User: The target is a signal recognition particle protein from Hyphomicrobiales, perhaps just one domain of it. The binder is an antibody Fv, with a heavy chain (HC) and a light chain (LC).
Target sequence: MADTNYDLAESLGNLIAAEEFCDLSYNQDAIASFIEQKVPADDLEFVNSLDTDILYASDQLSEMSGSRKTAFCTQIKRTAKHYGFSK
Starting Fv, HC then LC: VH: QVQLVQSGAEVKKPGSSVKVSCKASGGSISNRAISWVRQAPGQGLEWMGGINQTFGTINYAQKFQGRVTITADESTSTAYMELSSLRSEDTAVYYCARRGHGKVGLAFWGQGTLVTVSS VL: DIQMTQSPSSLSASVGDRVTITCRASQSVNILLNWYQQKPGKAPKLLIYAASSLESGVPSRFSGSGSGTDFTLTISSLQPEDFATYYCQQNFGSRATFGQGTKVEIK

Backbone model:
Amino acid sequence: MADTNYDLAESLGNLIAAEEFCDLSYNQDAIASFIEQKVPADDLEFVNSLDTDILYASDQLSEMSGSRKTAFCTQIKRTAKHYGFSK
Amino acid sequence: QVQLVQSGAEVKKPGSSVKVSCKASGGSISNRAISWVRQAPGQGLEWMGGINQTFGTINYAQKFQGRVTITADESTSTAYMELSSLRSEDTAVYYCARRGHGKVGLAFWGQGTLVTVSS
Amino acid sequence: DIQMTQSPSSLSASVGDRVTITCRASQSVNILLNWYQQKPGKAPKLLIYAASSLESGVPSRFSGSGSGTDFTLTISSLQPEDFATYYCQQNFGSRATFGQGTKVEIK
């Protein structure tokens, strides 16, 4: 329970990195609300962890193409919708 | 409390293959991003390849392309590295390693597996 | 593959010395550069990740800096337990690479 913030940063980082890769456009207020709900206000390291995870995920995605990209982005679209980041 | 436990030391003949296992245990972990790194006696660290199950990618260093195969079994939390057409210069300690939460660095390392290739 | 070149290959230093190790990438790796310490017979230990972030449990005398192609690991006051080999590692792109290592020995 207490140590999920790094897992959350990784998950959110993957989702954010996939935004451009999958031709999506997220609602920025929805992202802010998600963070406000899930990240303790005193977690000063969350943003640094998120930035690092975005960089890592973006780089990993650059190697993905073809049917792999289609499958991945299909799931990303479903996940983003589930969290309210997109319509 | 992630622990990576590797299979035991092996002695192999030139031309054969070796398959090293790496089982993740402790906490709720998977083999999301497992790298394989080797170190020949008296030499530096050499990245061989890695698997990232989150993105469904497997990548190999150019030096090992065609000789190394990396796989994973999520049901057992075990990753595998197989190196074929072994030569004496493949004698090394082989490590599996995993990045830490919220980090790009390899925070968790297996104990290493000595593979000796001799006639 | 991105090549990582460390300098120096080895150095001799005394307890209390400031030690600086550099790492140069053949192309930009942004901040996706990590530093490891390795003692004989042991697996490497992560010290610094993402160029400048200190891994948990690592003493504050260790610090990292740089971005792009040029990176530095600094030990502000060398301690007896710091005699080891240090490696940089880029984790940019699909294929990570390690520097060749820097051995820090007691003078």
């Amino acid at each position: 329970m207490a140590d999920t913030n790094y897992d959350l940063a990784e998950s959110l980082g993957n989702l954010i990195a996939a935004e451009e890769f999958c031709d999506l456009s997220y609602n920025q207020d929805a992202i802010a609300s998600f963070i406000e709900q899930k990240v303790p206000a005193d977690d000063l390291e969350f943003v640094n962890s998120l930035d690092t995870d975005i960089l890592y995920a973006s780089d990993q995605l650059s190697e993905m193409s073809g049917s792999r990209k289609t499958a991945f982005c299909t799931q990303i679209k479903r996940t983003a919708k589930h969290y309210g980041f997109s319509k | 409390q992630v622990q990576l436990v590797q299979s035991g030391a092996e002695v192999k003949k030139p031309g054969s293959s070796v398959k090293v296992s790496c089982k993740a245990s402790g906490g709720s972990i998977s083999n999301r991003a497992i790298s394989w790194v080797r170190q020949a006696p008296g030499q530096g660290l050499e990245w061989m390849g890695g698997i990232n199950q989150t993105f469904g990618t497997i990548n190999y260093a150019q030096k090992f392309q065609g000789r190394v195969t990396i796989t994973a079994d999520e049901s057992t939390s075990t990753a595998y590295m197989e190196l074929s057409s072994l030569r004496s210069e493949d004698t090394a300690v082989y490590y599996c390693a995993r990045r830490g939460h919220g980090k790009v660095g390899l925070a968790f390392w297996g104990q290493g597996t000595l593979v000796t290739v001799s006639s | 593959d991105i090549q990582m070149t460390q300098s120096p290959s080895s150095l001799s230093a005394s307890v209390g010395d400031r030690v600086t190790i550099t790492c140069r990438a053949s192309q930009s790796v942004n901040i996706l550069l990590n530093w490891y310490q390795q003692k004989p017979g042991k697996a490497p230990k992560l010290l610094i990740y993402a160029a400048s972030s200190l891994e948990s449990g690592v003493p504050s005398r260790f610090s990292g800096s740089g971005s792009g192609t040029d990176f530095t690991l600094t030990i502000s006051s060398l301690q007896p337990e710091d005699f080891a080999t240090y490696y940089c590692q880029q984790n940019f792109g699909s294929r990570a690479t390690f520097g060749q290592g820097t051995k820090v020995e007691i003078k």
What does the site on the target look like, and how are changes judged?

Reply: The site is mostly helical and rich in acid: Asp7, Glu10, Glu45, Asp53, Asp59 and Glu63. Among these lie the aromatic Tyr6, Tyr56 and Phe72 and the nonpolar Leu55, Ala57, Leu61 and Met64. Residues are numbered sequentially along each chain, not by an antibody scheme. Structures and effects alike are computed, each effect by comparing how a structure prediction model scores the interfaces; real binding is unknown. The starting Fv, the first lead, has no pose the model trusts, so its contacts cannot be described.

User: Does HC Phe55→Thr / LC Ile31→Met, in CDR-H2 and CDR-L1, leave the binding affinity intact?

Reply: Yes, predicted affinity is about intact, and the current lead stays. Thr is small and polar where Phe is a large aromatic; Met stays nonpolar but is more flexible than Ile. Neither the old nor the new residues have a reliably placed contact, so the model gives no structural reason.

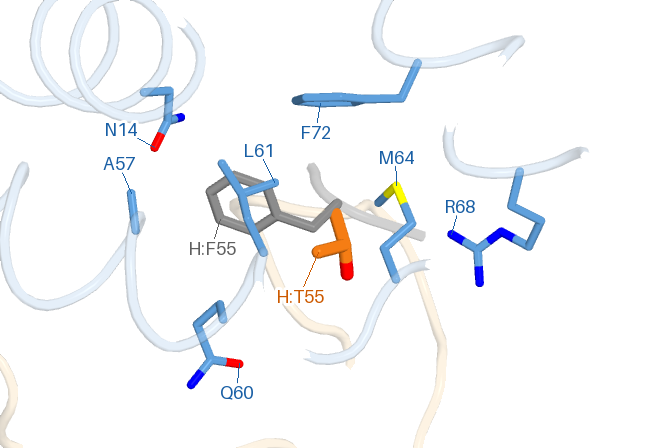
HC Phe55→Thr beside target residues Asn14, Ala57, Gln60, Leu61, Met64, Arg68 and Phe72, with the old side chain gray, the new one orange and the target's residues blue. Each close-up shows one of several predicted models, with close polar atoms joined by dashes; some don't hold up in repeat predictions, and the text doesn't count them.

User: Is HC Asn52→Gln, in CDR-H2, a neutral change as far as binding goes?

Reply: No, it's predicted to be detrimental, so the current lead stays. Gln carries the same amide as Asn on a longer side chain, and that extra length may be what fits poorly. This is only an inference, as the pose is uncertain before and after the change.

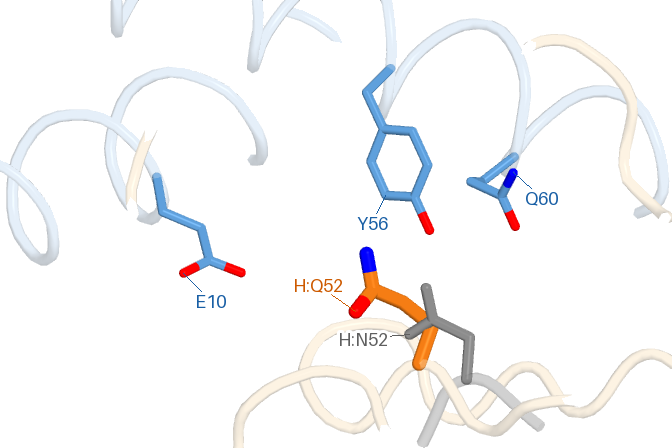
HC Asn52→Gln, with target residues Glu10, Tyr56 and Gln60.

User: Can you tell me whether binding gets worse or better with HC Gly102→Tyr / LC Phe92→Trp, in CDR-H3 and CDR-L3?

Reply: Worse, most likely, by the model's estimate, and the current lead stays. Gly102 has no side chain and gains a large ring, while Phe92 swaps its ring for a bigger one. The added aromatic bulk may be hard to accommodate, but no dependable contacts confirm that, and the pair cannot be split.

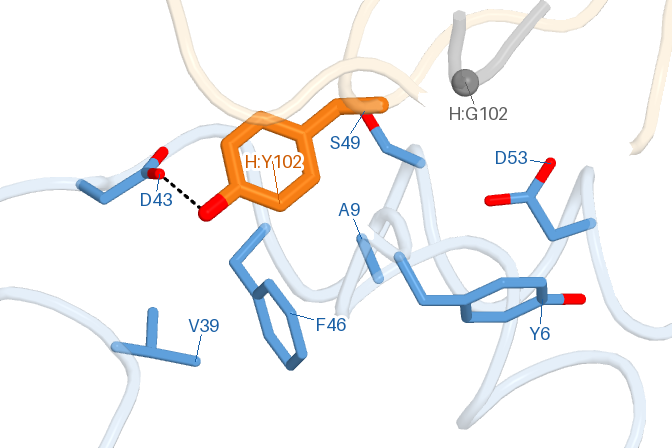
HC Gly102→Tyr, with target residues Tyr6, Ala9, Val39, Asp43, Phe46, Ser49 and Asp53.

User: Does HC Gly102→Leu / LC Gly93→Val, again in CDR-H3 and CDR-L3, leave the binding affinity intact?

Reply: Yes, affinity is expected to stay about where it is, and the current lead is kept. Both glycines gain nonpolar side chains and lose backbone freedom. Neither effect shows up as a clear gain or cost, and without a trusted pose the contacts cannot say why.

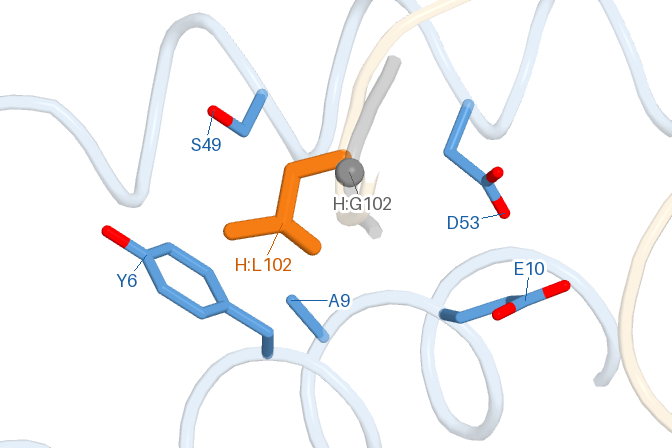
HC Gly102→Leu, with target residues Tyr6, Ala9, Glu10, Ser49 and Asp53.

User: Is HC Phe55→Tyr, in CDR-H2, a neutral change as far as binding goes?

Reply: Yes, it's predicted to be roughly neutral, and the current lead stays. Tyr keeps the aromatic ring and adds a hydroxyl. That likeness may explain the small effect, though Thr at this position, paired with another change, also makes little difference. The contacts of both residues remain unresolved.

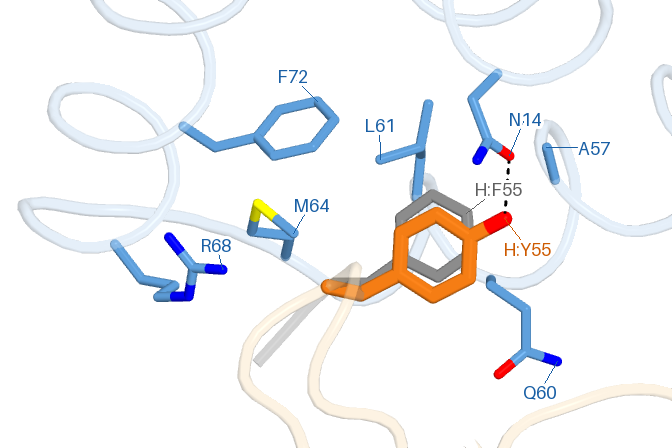
HC Phe55→Tyr, with target residues Asn14, Ala57, Gln60, Leu61, Met64, Arg68 and Phe72.

User: Can you tell me whether binding gets worse or better with LC Ile31→Leu, in CDR-L1?

Reply: Most likely neither, the model suggests, so the current lead is unchanged. Ile and Leu are equally nonpolar and the same size, differing only in where they branch, which probably accounts for the similar result. No contact is confidently placed for either.

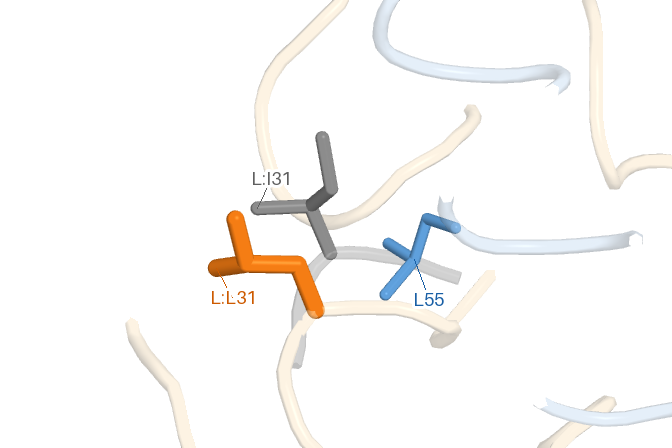
LC Ile31→Leu, with target residue Leu55.

User: Does HC Asn52→Asp / HC His101→Asp, in CDR-H2 and CDR-H3, leave the binding affinity intact?

Reply: No, affinity is predicted to increase, and this candidate becomes the current lead. A confident pose now appears: Asp52 hydrogen-bonds to the target's Tyr56, and Asp101 rests against its Tyr6. An acid is a reasonable hydrogen-bonding partner for a tyrosine, which may help at position 52. The two changes arrive together, so neither can claim the gain.

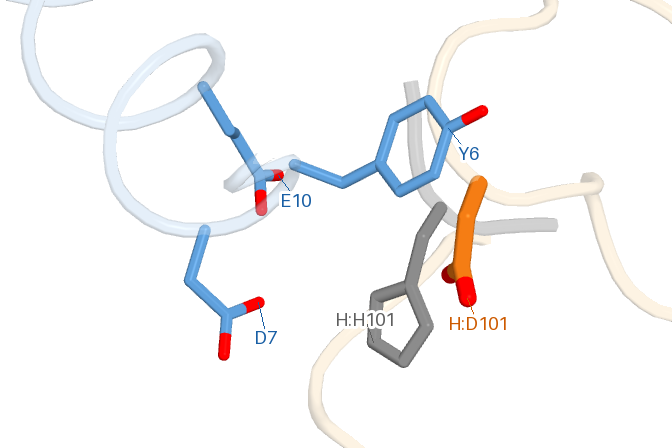
HC His101→Asp, with target residues Tyr6, Asp7 and Glu10.

User: Is LC Gly93→Ser, in CDR-L3, a neutral change as far as binding goes?

Reply: No, it's predicted to be detrimental, and the current lead stays. Gly93 only grazes the target's Asp59; with Ser there, the model no longer settles on a pose it trusts. Ser is small, but it still puts a side chain where there was none, and that may be enough to disturb a close fit.

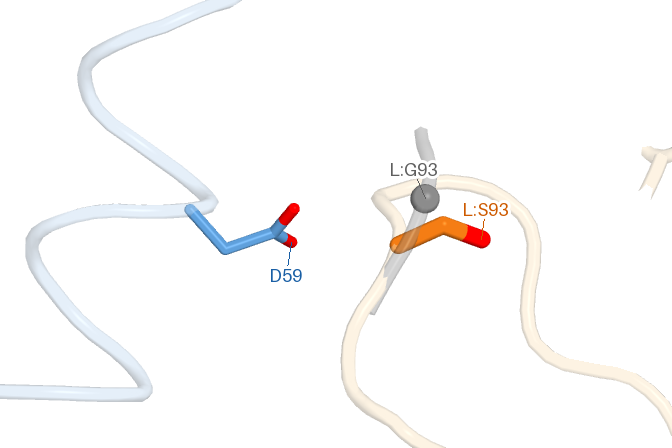
LC Gly93→Ser, with target residue Asp59.

User: Can you tell me whether binding gets worse or better with HC Arg99→Ile, in CDR-H3?

Reply: Much worse, most likely, according to the prediction, so the current lead stays. Arg99 forms a salt bridge with the target's Asp53 and lies against Tyr56. Ile has no charge to offer an acid, and the confident pose disappears with it. Since this is the only change, the predicted loss belongs to position 99, and the missing positive charge is the likeliest reason.

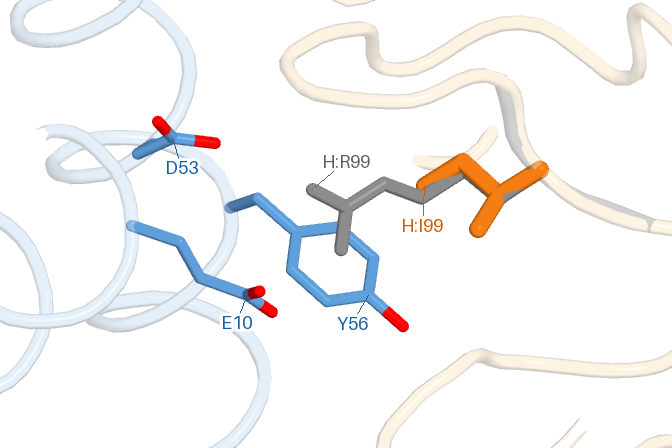
HC Arg99→Ile, the variant laid onto the earlier design's pose, with target residues Glu10, Asp53 and Tyr56.

User: Does HC Lys103→Pro / LC Phe92→Ser, in CDR-H3 and CDR-L3, leave the binding affinity intact?

Reply: No, affinity is predicted to increase by a large margin, and this candidate becomes the current lead. Lys103 only brushes the target's Thr52, whereas Pro103 sits against Ser49, Thr52 and Asp53. Phe92 skims Asp59, whereas Ser92 hydrogen-bonds to it. Nearby, LC Asn30 now touches Leu55 and LC Leu32 touches Tyr56, while HC Arg99 moves its packing from Tyr56 to Glu10. A compact, rigid Pro and a small polar Ser may simply fit more closely, but their shares cannot be separated.

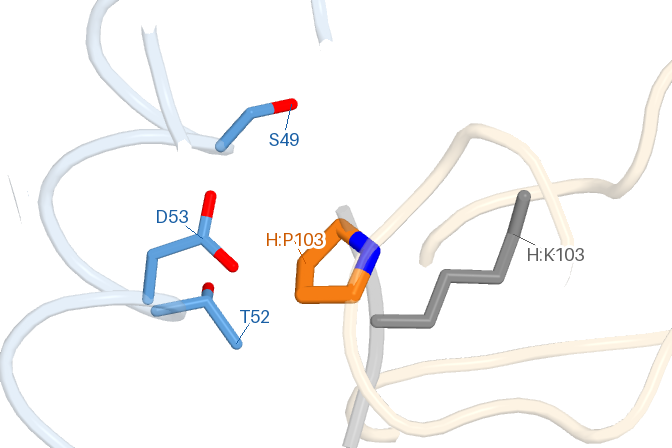
HC Lys103→Pro, with target residues Ser49, Thr52 and Asp53.

User: Is LC Ala50→Ile / LC Gly93→Val, in CDR-L2 and CDR-L3, a neutral change as far as binding goes?

Reply: No, it's predicted to be strongly detrimental, and the current lead stays. Ile50 still lies against the target's Thr52, as Ala50 does. The backbone of residue 93 keeps its hydrogen bond to Asp59 but loses the one to Gln60, and the Val side chain now meets Glu63. HC Pro103 also loses Ser49 and Thr52. The extra bulk may push the chains off their best fit, but which change matters more is unknown.

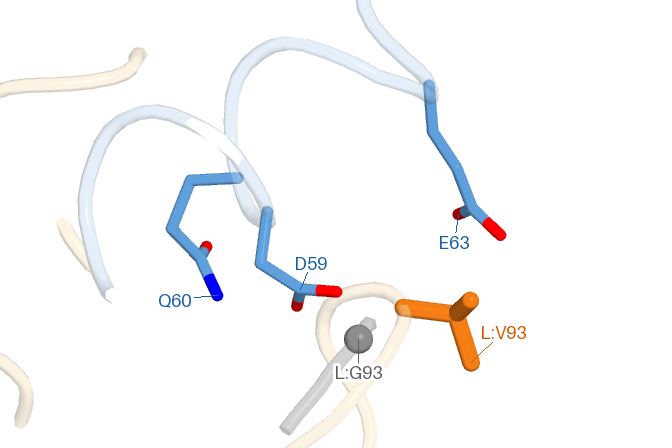
LC Gly93→Val, with target residues Asp59, Gln60 and Glu63.

User: Can you tell me whether binding gets worse or better with HC Asn31→Arg, in CDR-H1?

Reply: Most likely neither, the model predicts, so the current lead stays. Asn31 barely reaches the target's Glu10, while Arg31 forms a salt bridge with both Asp7 and Glu10. The charges match, yet no gain follows. Perhaps the cost of pulling charged groups out of water cancels the benefit.

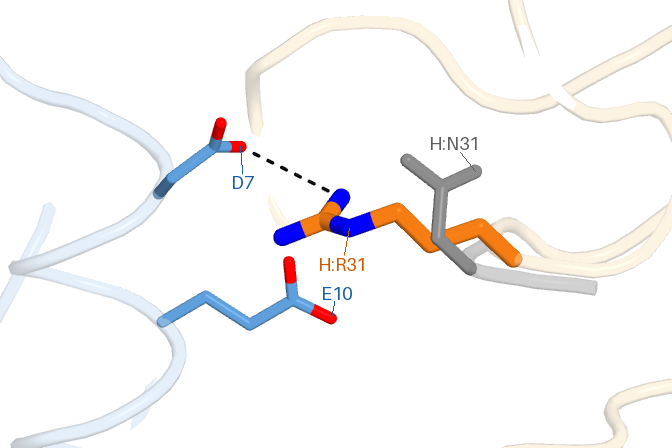
HC Asn31→Arg, with target residues Asp7 and Glu10.

User: Does LC Asn91→Val, in CDR-L3, leave the binding affinity intact?

Reply: No, affinity is predicted to increase, and this candidate becomes the current lead. The contacts don't explain it: Asn91 grazes the target's Tyr56, Val91 grazes Asp59, and neither does more. LC Ser92 even loses its hydrogen bond to Asp59, and HC Arg99 its packing on Glu10. The change does replace a polar side chain with a nonpolar one, and as a single change it owns the predicted gain.

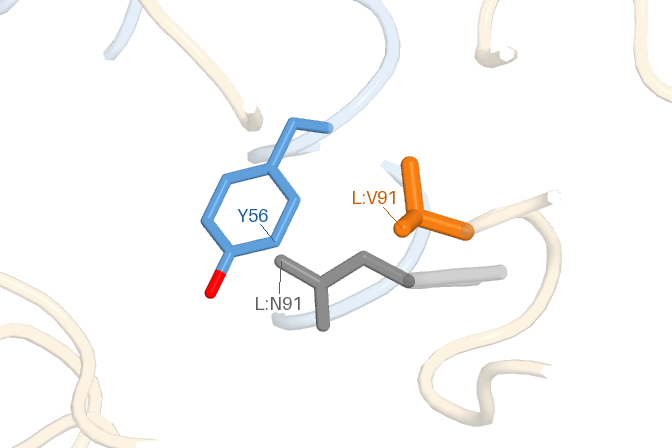
LC Asn91→Val, with target residue Tyr56.

User: Is HC Phe55→Gln / LC Val91→Lys, in CDR-H2 and CDR-L3, a neutral change as far as binding goes?

Reply: No, it's predicted to be strongly detrimental, and the current lead stays. Phe55 nestles among the target's Asn14, Tyr56, Ala57, Gln60, Leu61, Met64 and Phe72. Gln55 keeps only Met64 from that packing, adding hydrogen bonds to Gln60 and Arg68. Lys91 merely grazes Tyr56. The pose also shifts, and LC Tyr49 loses its hydrogen bond to Glu45. A polar side chain probably suits this largely nonpolar pocket badly, though Lys91 may share the blame.

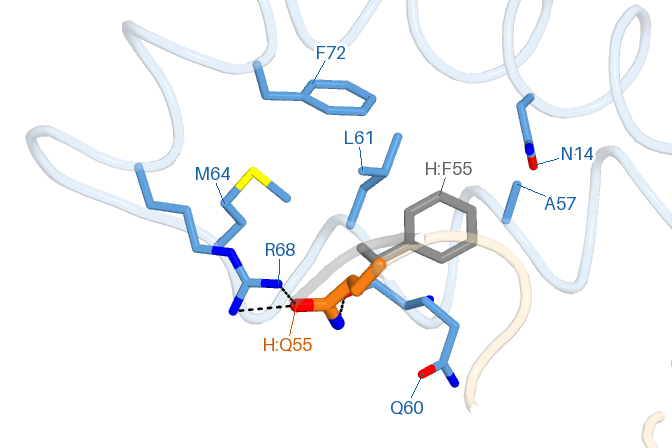
HC Phe55→Gln, with target residues Asn14, Ala57, Gln60, Leu61, Met64, Arg68 and Phe72.

User: Can you tell me whether binding gets worse or better with LC Asn30→Asp / LC Ala50→Pro, in CDR-L1 and CDR-L2?

Reply: Much worse, most likely, on the model's reckoning, so the current lead stays. Asp30 still lies against the target's Leu55, as Asn30 does, but Pro50 only skims Thr52, where Ala50 packs. HC Val104 lets go of Thr52 too. Weaker packing around Thr52 may contribute, but it seems a thin explanation for so large a drop, and the two changes are not separated.

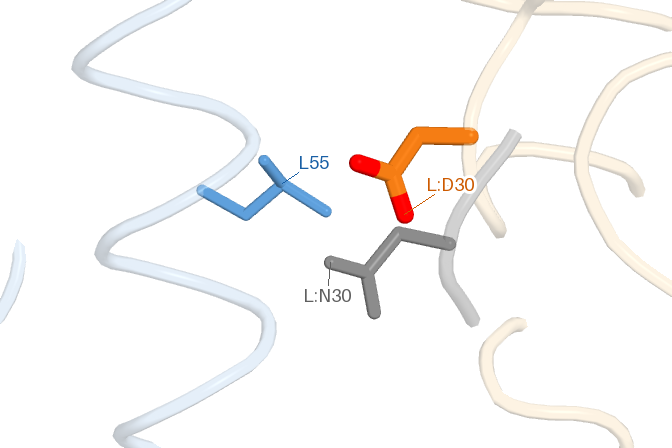
LC Asn30→Asp, with target residue Leu55.

User: Does HC Ala33→Asn / LC Ile31→Leu, in CDR-H1 and CDR-L1, leave the binding affinity intact?

Reply: No, affinity is predicted to drop, and the current lead stays. Asn33 grazes the target's Tyr56 just as Ala33 does. Leu31 only skims Leu55, where Ile31 packs, and LC Asn30 leaves Leu55 as well. HC Pro103 loses Ser49 and Thr52. The looser packing may explain the drop, but its source is unclear: Ile31→Leu alone looks neutral earlier, though before any pose is trusted.

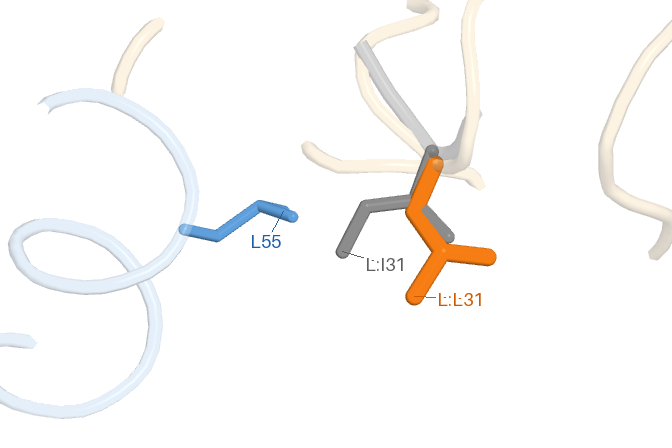
LC Ile31→Leu, the old binder laid onto the new pose, with target residue Leu55.

User: Which candidate is best overall, then?

Reply: The one with HC Asn52→Asp, His101→Asp and Lys103→Pro and LC Asn91→Val and Phe92→Ser. It is predicted to be far better than the start, with a confident modelled interface.
Best Fv, HC then LC: VH: QVQLVQSGAEVKKPGSSVKVSCKASGGSISNRAISWVRQAPGQGLEWMGGIDQTFGTINYAQKFQGRVTITADESTSTAYMELSSLRSEDTAVYYCARRGDGPVGLAFWGQGTLVTVSS VL: DIQMTQSPSSLSASVGDRVTITCRASQSVNILLNWYQQKPGKAPKLLIYAASSLESGVPSRFSGSGSGTDFTLTISSLQPEDFATYYCQQVSGSRATFGQGTKVEIK

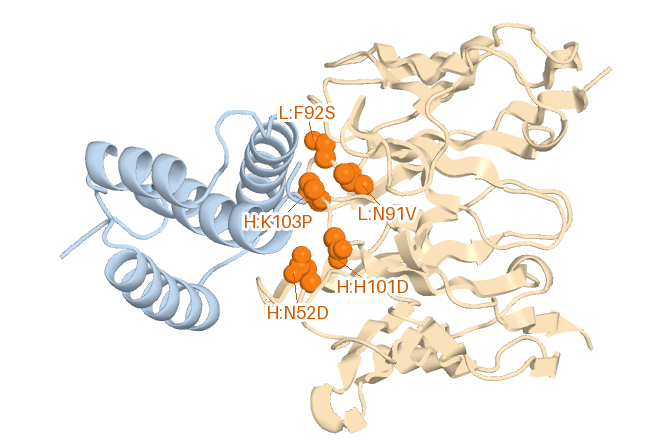
The whole final complex, target pale blue and binder pale orange, with the side chains that differ from the start as orange spheres.

User: So what does this target want from a binder?

Reply: The predictions favor positive charge facing its acids. HC Arg99 is the clearest case, ending in a salt bridge with Glu10, and HC Arg32 bridges Asp7 and Glu10. More charge is not automatically better, as Arg31 shows.

They also favor a large aromatic at HC 55, set among Tyr56, Ala57, Leu61, Met64 and Phe72. Gln there looks poor, though it is tested alongside Lys91; Thr and Tyr look neutral only before a pose is trusted. At HC 52, a short acid that hydrogen-bonds to Tyr56 seems to suit, while the longer Gln does not. Asp101, against Tyr6, arrives with Asp52, so its own value is unproven.

Around Ser49, Thr52 and Asp53, compact packing from HC Pro103 looks useful, though it shares its gain with LC Ser92. On the light chain, keep Gly93, whose backbone hydrogen-bonds to Asp59: Ser alone is predicted to hurt, while Val, tested only in pairs, gives mixed results. Val91 is favored for reasons the contacts leave open. Small Ala50 against Thr52, and Asn30 and Ile31 against Leu55, are sensible to keep, though the evidence there comes mostly from paired changes.

What to avoid, then, is losing the charge at HC 99, putting polar groups in the HC 55 pocket, and adding bulk where the light chain sits close.